Client: The site on Gp11 poses a mixed problem. Greasy and aromatic side chains in a loop and a strand want to be covered, yet acidic residues and a lone arginine sit close by and want charged or polar partners. A two-helix minibinder of 68 residues has to satisfy both at once. These are the chains, each numbered from its first residue.
Target, Gp11 (possibly one domain of it): MTEADLYPHLAHLAGGQVYPYVAPLLDGRPSVALPWVVFSLISSVSADVMGGQAESSVSVQIDVYAGTVTQARQIRQDAREAIMLLAPGSVSEMQDYIPENRCYRATLEFQVTV
Starting binder: NMLIEKLKQIVAKLSKAIFDLRKALSKSSDKEERKTIKEQIKTLSKELSAAIKELWKEQQIDAARRNN

The predicted pose of the binder on its target:
């Protein structure tokens, strides 16, 4: 699984402001208006079948940034629904407030076996 | 570009480490444990911010080369 496999499922979120790894920056700060979405992939390989192919998994993290916690949670829920076709495992969610950016963040983390 | 791919993995791994610490903090009621987790989150958040800026910089350099 690559960024190109994931992005089409997320492209409609936050008015289309969906970026891999880093949102556009200006002077070291995000240059886009809230809300926006950032996603990232961590690949790993697991060989847990005797005599068979090694299975690999991708850990996916999606961070939604928004002006209210309600909006952040809603966009995260939309993301969760959009990725159900990937058969996600180990789904976990968190939210917090980022004082430095004066915004809320809603995070979704899951794994996909490929 | 090997440097960009390496930086993407650094950013992704730091983001996940911070997420895991945020989960651990939400489950912790021990005062000393919570203090330790908060300090770890603070340290990793600084590293993540630096890695994000570095990734953005390298992506801009790479984009400029492709337009030549």
């Amino acid at each position: 699984m690559t960024e190109a496999d994931l992005y089409p499922h997320l492209a409609h979120l936050a008015g289309g402001q969906v970026y891999p790894y880093v949102a556009p920056l200006l002077d070291g700060r995000p240059s886009v208006a809230l809300p926006w979405v950032v996603f990232s992939l961590i690949s790993s390989v697991s060989a847990d079948v005797m005599g068979g192919q090694a299975e690999s998994s991708v850990s996916v993290q999606i961070d939604v940034y928004a002006g209210t916690v309600t909006q952040a949670r809603q966009i995260r829920q939309d993301a969760r629904e959009a990725i159900m076709l990937l058969a996600p495992g180990s789904v976990s969610e968190m939210q917090d407030y980022i004082p430095e950016n004066r915004c809320y963040r809603a995070t979704l983390e899951f794994q996909v076996t490929v | 570009n090997m440097l960009i791919e390496k930086l993407k993995q650094i950013v992704a791994k730091l983001s996940k480490a911070i997420f895991d610490l945020r989960k651990a903090l939400s489950k912790s009621s021990d005062k000393e444990e919570r203090k330790t987790i908060k300090e770890q989150i603070k340290t990793l958040s600084k590293e993540l911010s630096a890695a994000i800026k570095e990734l953005w910089k390298e992506q801009q350099i790479d984009a400029a080369r492709r337009n030549n």

Consultant: The complexes and the binding shifts discussed here are all computed; none is measured. In the starting model, helix 1 of the binder runs past target residues Y21, I42 and Q61 towards M94, D96 and T107. Helix 2 covers the target loop at V22, P24, L25 and G28. The starting binder is the first template, and a replacement carries forward only if it is predicted to improve on the template of the moment.

Client: Begin with K8 in helix 1 of the binder, whose side chain lies against target Y21. How does binding shift with K8N?

Consultant: It probably weakens, and by a lot, so K8 stays. The model no longer settles on a reliable placement for the binder. N is shorter than K and uncharged, so it probably covers Y21 less well.

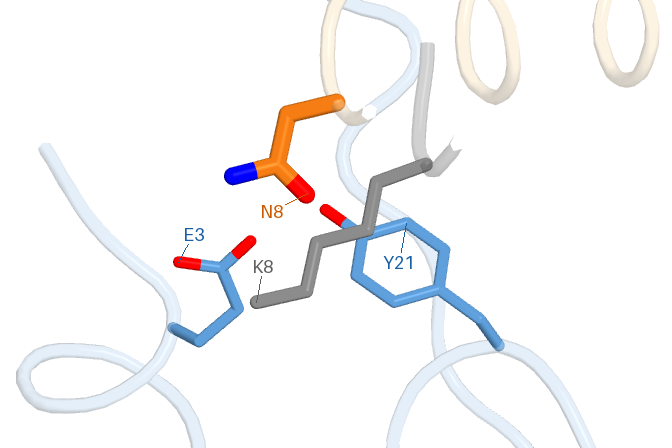
Close-up of K8N near target E3 and Y21, with the old side chain gray, the new one orange and the target's residues blue. Only one of the repeated predictions is pictured each time, with dashes for its possible hydrogen bonds; only those that persist from model to model count as bonds in the text.

Client: Further along helix 1, S26 only grazes target M94. If we swap in the S26R variant, does the binder hold on any differently?

Consultant: Yes, it is predicted to lose its hold by a wide margin, and the template keeps S26. No trustworthy pose comes back for R26. S26 does so little at the interface that its contacts don't explain a loss this large. All that is plain is that a small side chain gives way to a long, charged one.

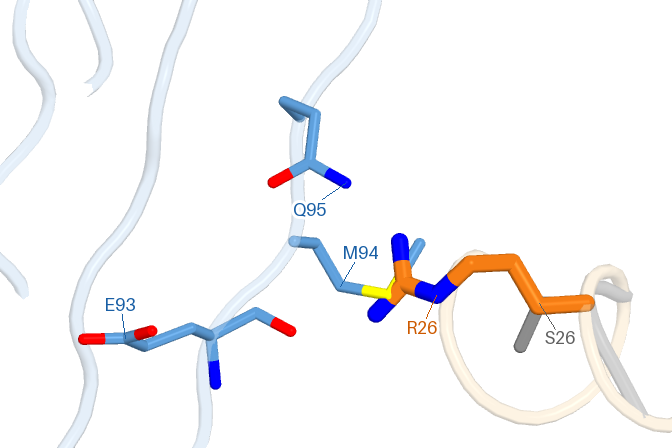
S26R laid onto the earlier design's pose, with target E93, M94 and Q95.

Client: On helix 2, K53 rests against target G28. Sort K53M into one of three bins: stronger binder, weaker binder or no change.

Consultant: Weaker binder, by prediction, and far weaker. K53 remains. M is about as long as K but has no charge, and the model can't place the variant with any certainty. One contact with a glycine doesn't account for the size of the drop, so the cause stays open.

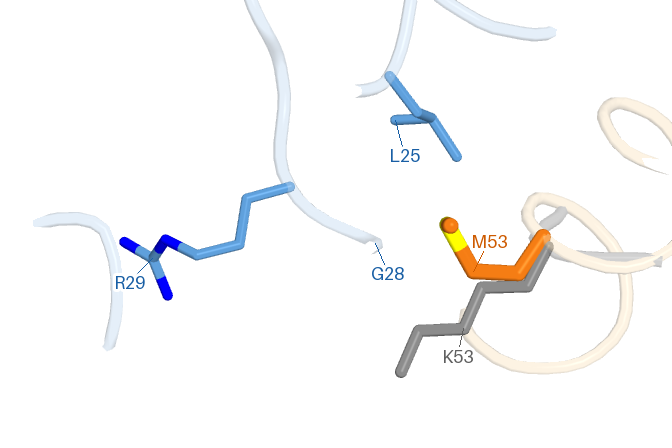
K53M laid onto the earlier design's pose, with target L25, G28 and R29.

Client: S15 in helix 1 hydrogen-bonds to target Q61, but through its backbone, not its side chain. How does binding shift with S15A?

Consultant: It probably strengthens, by a clear step. S15A is carried forward, and the template now has A15. The backbone hydrogen bond to Q61 survives, and the binder's F19 now also rests against Q61. The likely reason is that the lost hydroxyl has no recorded role at the interface, so a small nonpolar side chain gives up nothing there.

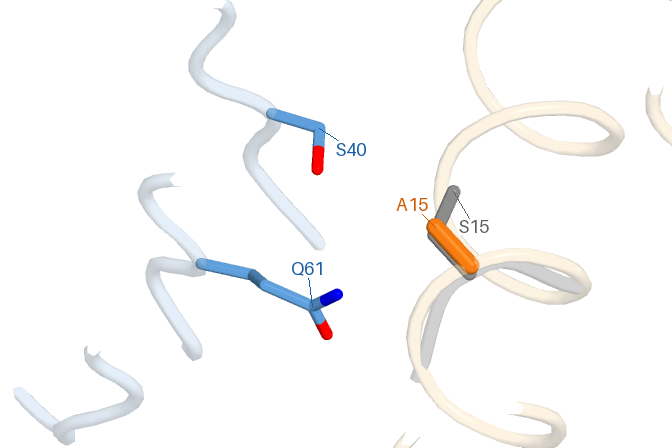
Close-up of S15A beside target S40 and Q61.

Client: Q9, also in helix 1, uses its side chain to hydrogen-bond to the backbone of target L41. Does the Q9K variant hold on any differently?

Consultant: Yes, the prediction is a severe loss of hold, so Q9 stays. The variant yields no dependable pose. K is longer and brings a positive charge, which may suit the surroundings of L41 and I42 poorly. Whether the missing hydrogen bond matters as well can't be told from this variant alone.

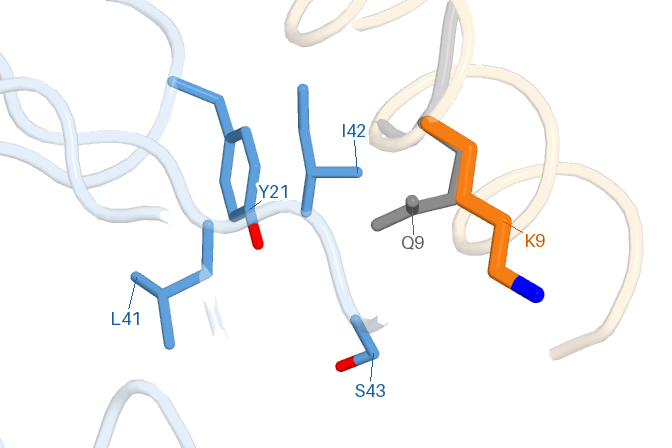
Q9K laid onto the earlier design's pose, with target Y21, L41, I42 and S43.

Client: W56 in helix 2 covers target V22, P24 and L25, and its side chain hydrogen-bonds to the backbone of L25. Which bin does W56F belong in: stronger, weaker or no change?

Consultant: Weaker, on the modelled evidence, and far weaker. W56 is kept. F is still aromatic, but the binder loses its well-defined placement. F is smaller and its side chain can't hydrogen-bond, so it probably fills less of the loop and leaves the L25 backbone without that partner.

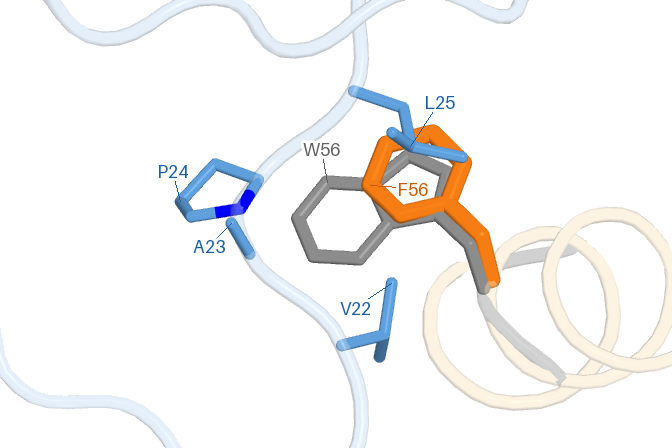
W56F laid onto the earlier design's pose, with target V22, A23, P24 and L25.

Client: A12 in helix 1 sits against target Y21 and I42. What happens to binding with A12Q?

Consultant: It is expected to weaken greatly, so A12 stays in the template. No single pose stands out for Q12. The contacts of A12 are with an aromatic and a greasy residue, and Q is both larger and more polar, so it probably fits that spot badly on either count.

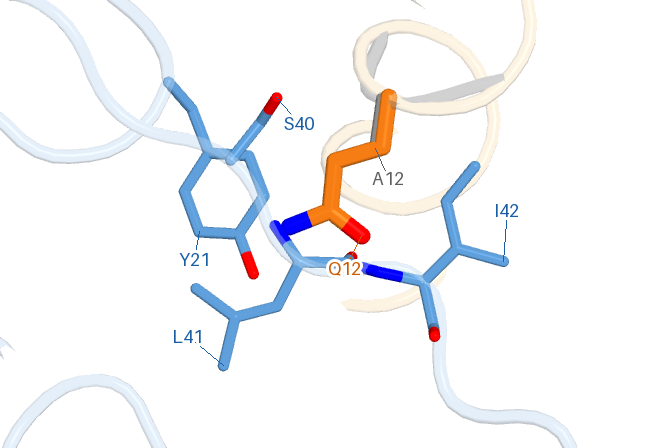
A12Q laid onto the earlier design's pose, with target Y21, S40, L41 and I42.

Client: One helical turn on, K16 lies along target I42 and E109. If K16S goes in, is the hold any different?

Consultant: Yes, it is predicted to be much poorer, and K16 is retained. The modelled interface loses its definition. S is short and neutral, so it probably can't reach across I42 or offer a positive charge to E109.

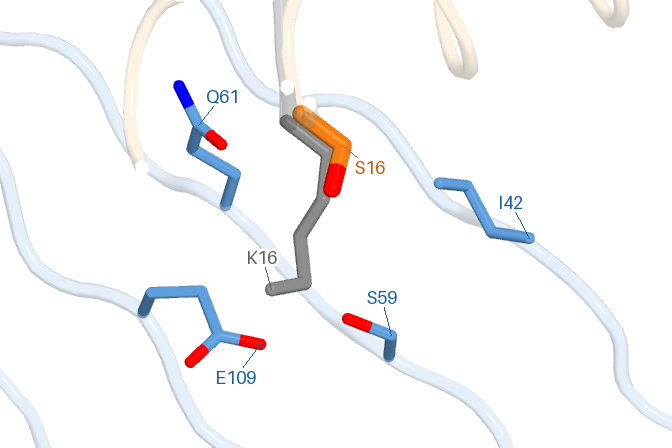
K16S laid onto the earlier design's pose, with target I42, S59, Q61 and E109.

Client: I52 in helix 2 touches target V22, a greasy residue against a greasy residue. Sort I52Q: stronger, weaker or no change?

Consultant: Stronger binder, by prediction, and clearly so. I52Q joins S15A in the template. Q52 still touches V22, and its side chain adds a hydrogen bond to the backbone of target Y21, which is the likely gain. Elsewhere, the binder's K53 now reaches L25 as well as G28, and D20 comes near E109, a pairing of like charges. The hydrogen bond from Q9 to L41 disappears, so that bond doesn't look indispensable.

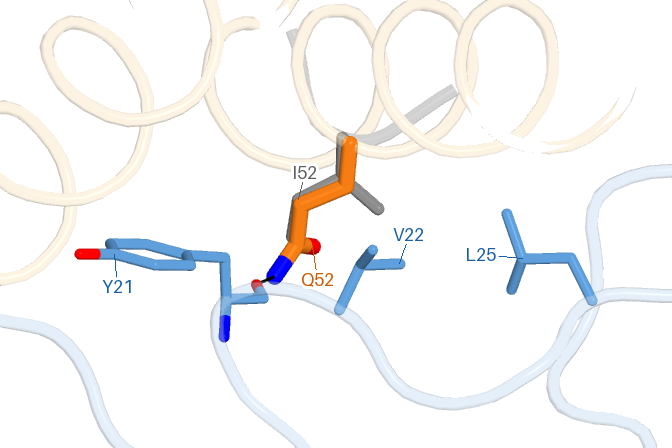
Close-up of I52Q with target Y21, V22 and L25.

Client: R22 in helix 1 has the busiest side chain. It forms salt bridges with target D63 and D96, hydrogen-bonds to T107, and lies against M94, D96 and R105, the last a like charge. How does binding shift with R22S?

Consultant: It probably weakens drastically, so R22 stays. The binder has no reliable placement without it. S is small and uncharged, so it can't replace the salt bridges to the two acids, and that is the probable cause.

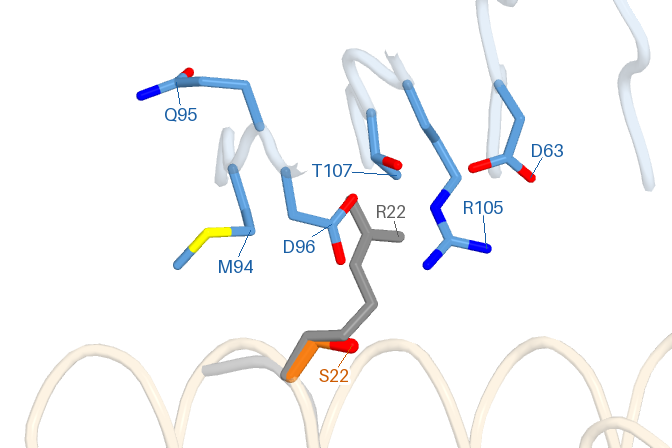
R22S laid onto the earlier design's pose, with target D63, M94, Q95, D96, R105 and T107.

Client: Return to K8, still against target Y21, and try K8Q. Does the binder hold on any differently?

Consultant: Not really; the prediction is about the same. With no gain, the template keeps K8. Q8 still covers Y21, while the binder's E5 no longer sits near target E3, its like-charged neighbour. Since Q is neutral, a positive charge at this position seems unnecessary. Q is also longer than N, which may be why it copes where N8 doesn't, although N8 was tried on the starting design.

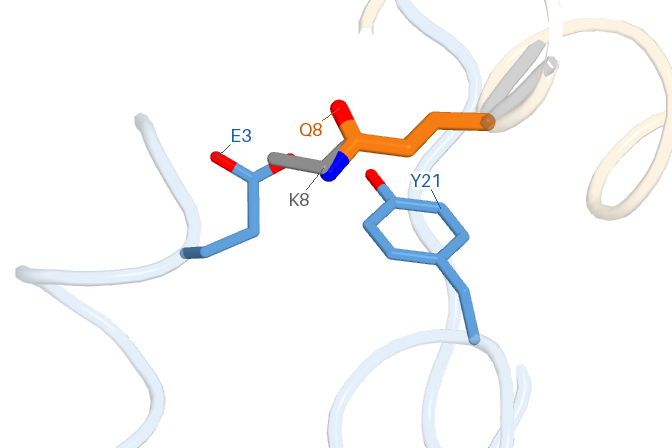
Close-up of K8Q with target E3 and Y21.

Client: K16 now forms a salt bridge with target E109 as well as lying against I42 and E109. Which of the three bins takes K16N?

Consultant: Weaker binder, by a large predicted margin, and K16 stays. Again the model finds no pose to trust. N is polar but short and uncharged, so the salt bridge goes. The result agrees with K16S: polarity alone probably isn't enough here.

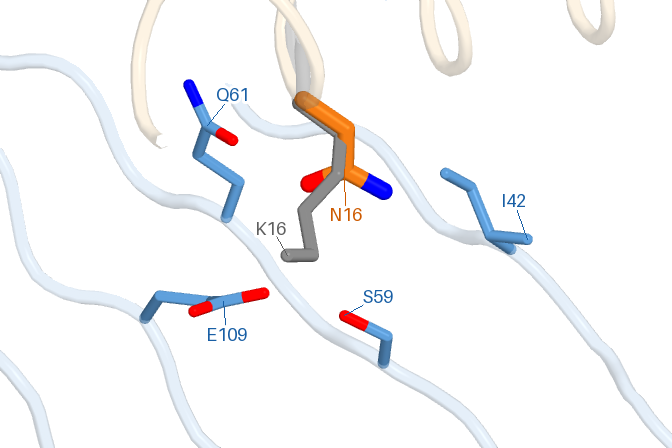
K16N laid onto the earlier design's pose, with target I42, S59, Q61 and E109.

Client: One more at position 8, where K8 covers target Y21. How does binding shift with K8M?

Consultant: It likely weakens, and heavily, so K8 remains. The binder settles in a different pose, with M8 against target E3, A4, Y7 and P20 instead of Y21. M is long enough but nonpolar. Next to the result for Q8, this suggests that position 8 needs a polar end as well as length.

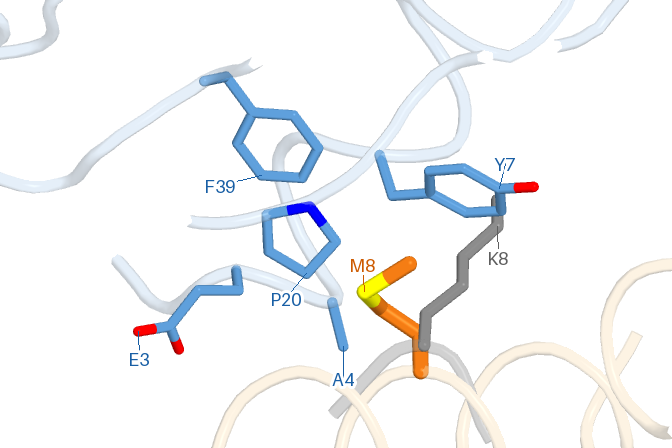
K8M in its new pose, with the old binder laid on and target E3, A4, Y7, P20 and F39 drawn.

Client: At the newly changed Q52, which touches target V22 and hydrogen-bonds to the backbone of Y21, suppose we use Q52V. Is the hold different?

Consultant: Yes, it is predicted to be far weaker, and Q52 is kept. V52 still meets V22 but has no hydrogen bond to offer Y21, which is the likeliest cost. Other contacts go too: the binder's K53 leaves L25, R22 no longer lies against D96, and D20 moves away from E109.

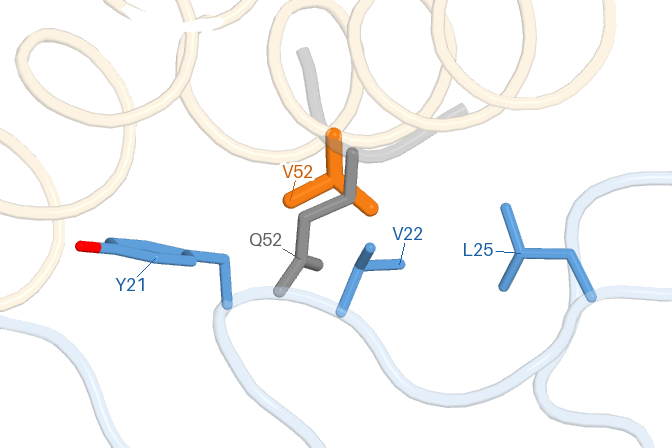
Close-up of Q52V with target Y21, V22 and L25.

Client: Near the end of helix 2, Q59 just brushes target V22. Sort Q59E into stronger, weaker or no change.

Consultant: No change, or close to it, by prediction, so the template keeps Q59. E59 brushes V22 just as lightly. A side chain with so little contact probably has little influence, even when it gains a negative charge.

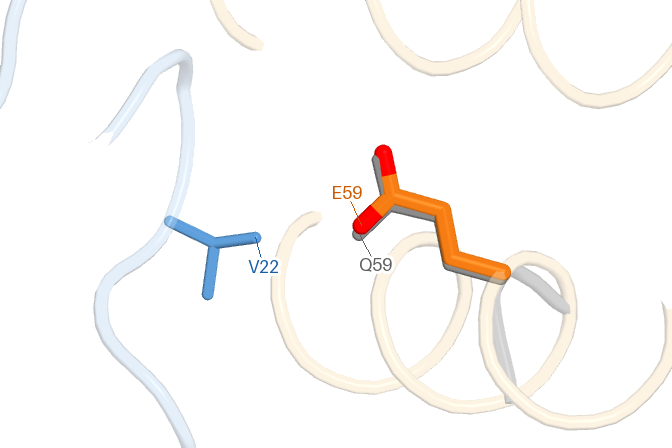
Close-up of Q59E beside target V22.

Client: Back to A12, against target Y21 and I42. Q was polar; what does the greasy replacement A12L do to binding?

Consultant: It probably weakens it severely, and A12 stays. L12 reaches S40, L41 and I42 but loses Y21, and E5 of the binder moves away from target E3. L is greasy where Q is polar, yet both do badly. What they share is size, so the spot probably has room only for a small side chain.

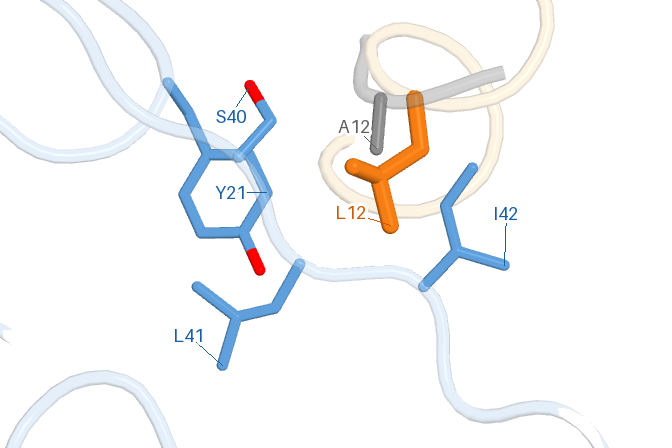
Close-up of A12L with target Y21, S40, L41 and I42.

Client: K53 now lies against target L25 and G28. Does the K53Y variant change the hold?

Consultant: Hardly; it is predicted to bind about as well as the template, which keeps K53. Y53 covers the same two residues. An aromatic ring can evidently stand in for the lysine in the model, so a positive charge is probably not essential here.

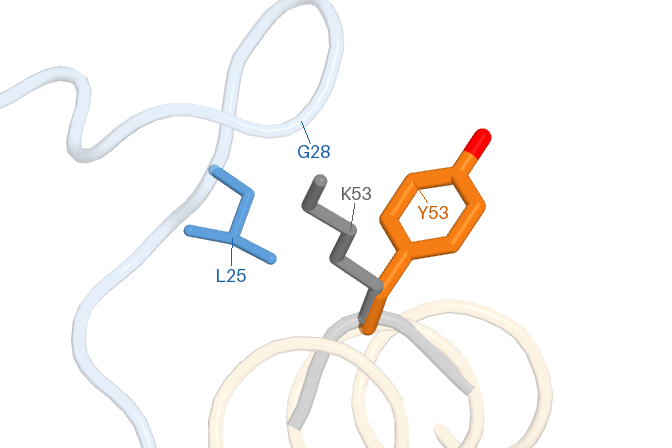
Close-up of K53Y with target L25 and G28.

Client: R22 bridges target D63 and D96, hydrogen-bonds to T107 and lies against M94, D96 and R105. Into which bin does R22H go?

Consultant: Weaker binder, and much weaker, as modelled. R22 stays. H22 only skims M94 and D96, and no salt bridge is left. H is shorter than R and carries a full positive charge less dependably, so it probably can't do the same work. The binder's A12 also loses Y21, and its acidic E5 and D20 no longer sit near target E3 and E109.

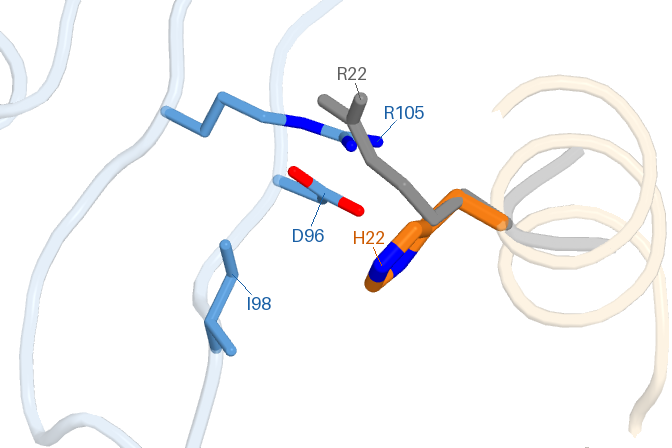
R22H in its new pose, with the old binder laid on and target D96, I98 and R105 drawn.

Client: Strip position 53 right back, then. K53 touches target L25 and G28; how does binding shift with K53A?

Consultant: It probably doesn't, so K53 stays. A53 keeps only a light touch on L25. Losing most of the side chain costs little in the model, so these contacts probably add little. That leaves the large drop for K53M unexplained. K53M was tried on the starting design, before S15A and I52Q, which may matter.

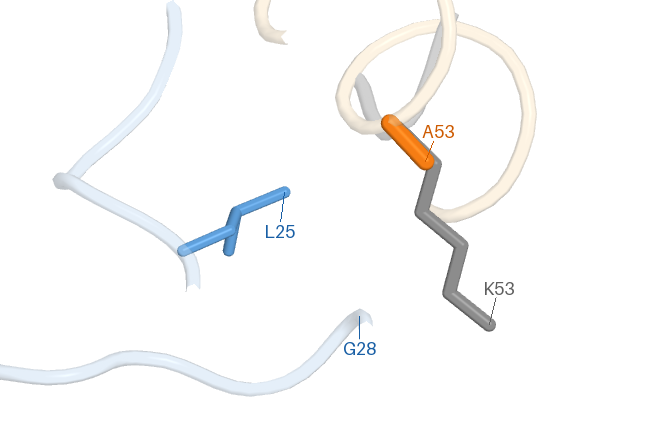
Close-up of K53A with target L25 and G28.

Client: Which design stands as the overall best?

Consultant: The template carrying S15A/I52Q. It is predicted to bind far better than the starting design, and its modelled interface is well defined.
Final binder: NMLIEKLKQIVAKLAKAIFDLRKALSKSSDKEERKTIKEQIKTLSKELSAAQKELWKEQQIDAARRNN

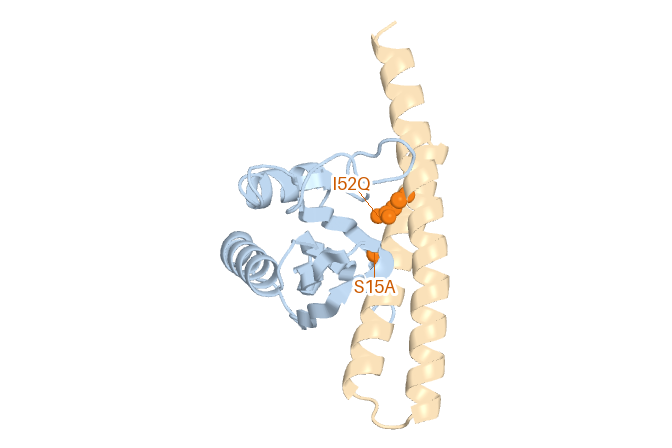
The whole final complex, with the target pale blue, the binder pale orange, and the side chains changed by S15A and I52Q as orange spheres.

Client: What does this target want from a binder?

Consultant: The predictions favor a long, positively charged side chain at the two places where helix 1 meets acids. R22 answers target D63 and D96, and neither S nor H replaces it. K16 answers E109 while lying along I42, and neither S nor N replaces it.

Between those charges and the loop, the fit is tight. Position 12 favors a small side chain against Y21 and I42, since both Q and L do badly. Position 15 favors A over S, with the backbone still bonded to Q61. Position 8 favors length with a polar end over Y21: K and Q serve, while N and M don't.

On helix 2, W56 fills the loop around V22, P24 and L25, and F is a poor substitute. Position 52 favors Q, which touches V22 and bonds to the Y21 backbone; I and V, both greasy, do worse. Positions 53 and 59 look forgiving in the later template, with K53M as the unexplained exception.

So avoid bulk at 12, short or neutral side chains at 16 and 22, and purely greasy ones at 8 and 52. Leave Q9 and S26 alone too, though only one replacement was tried at each and the reasons are unclear. F19, V11 and L55 also make greasy or aromatic contacts, but no replacement tests them, so their importance is only an expectation.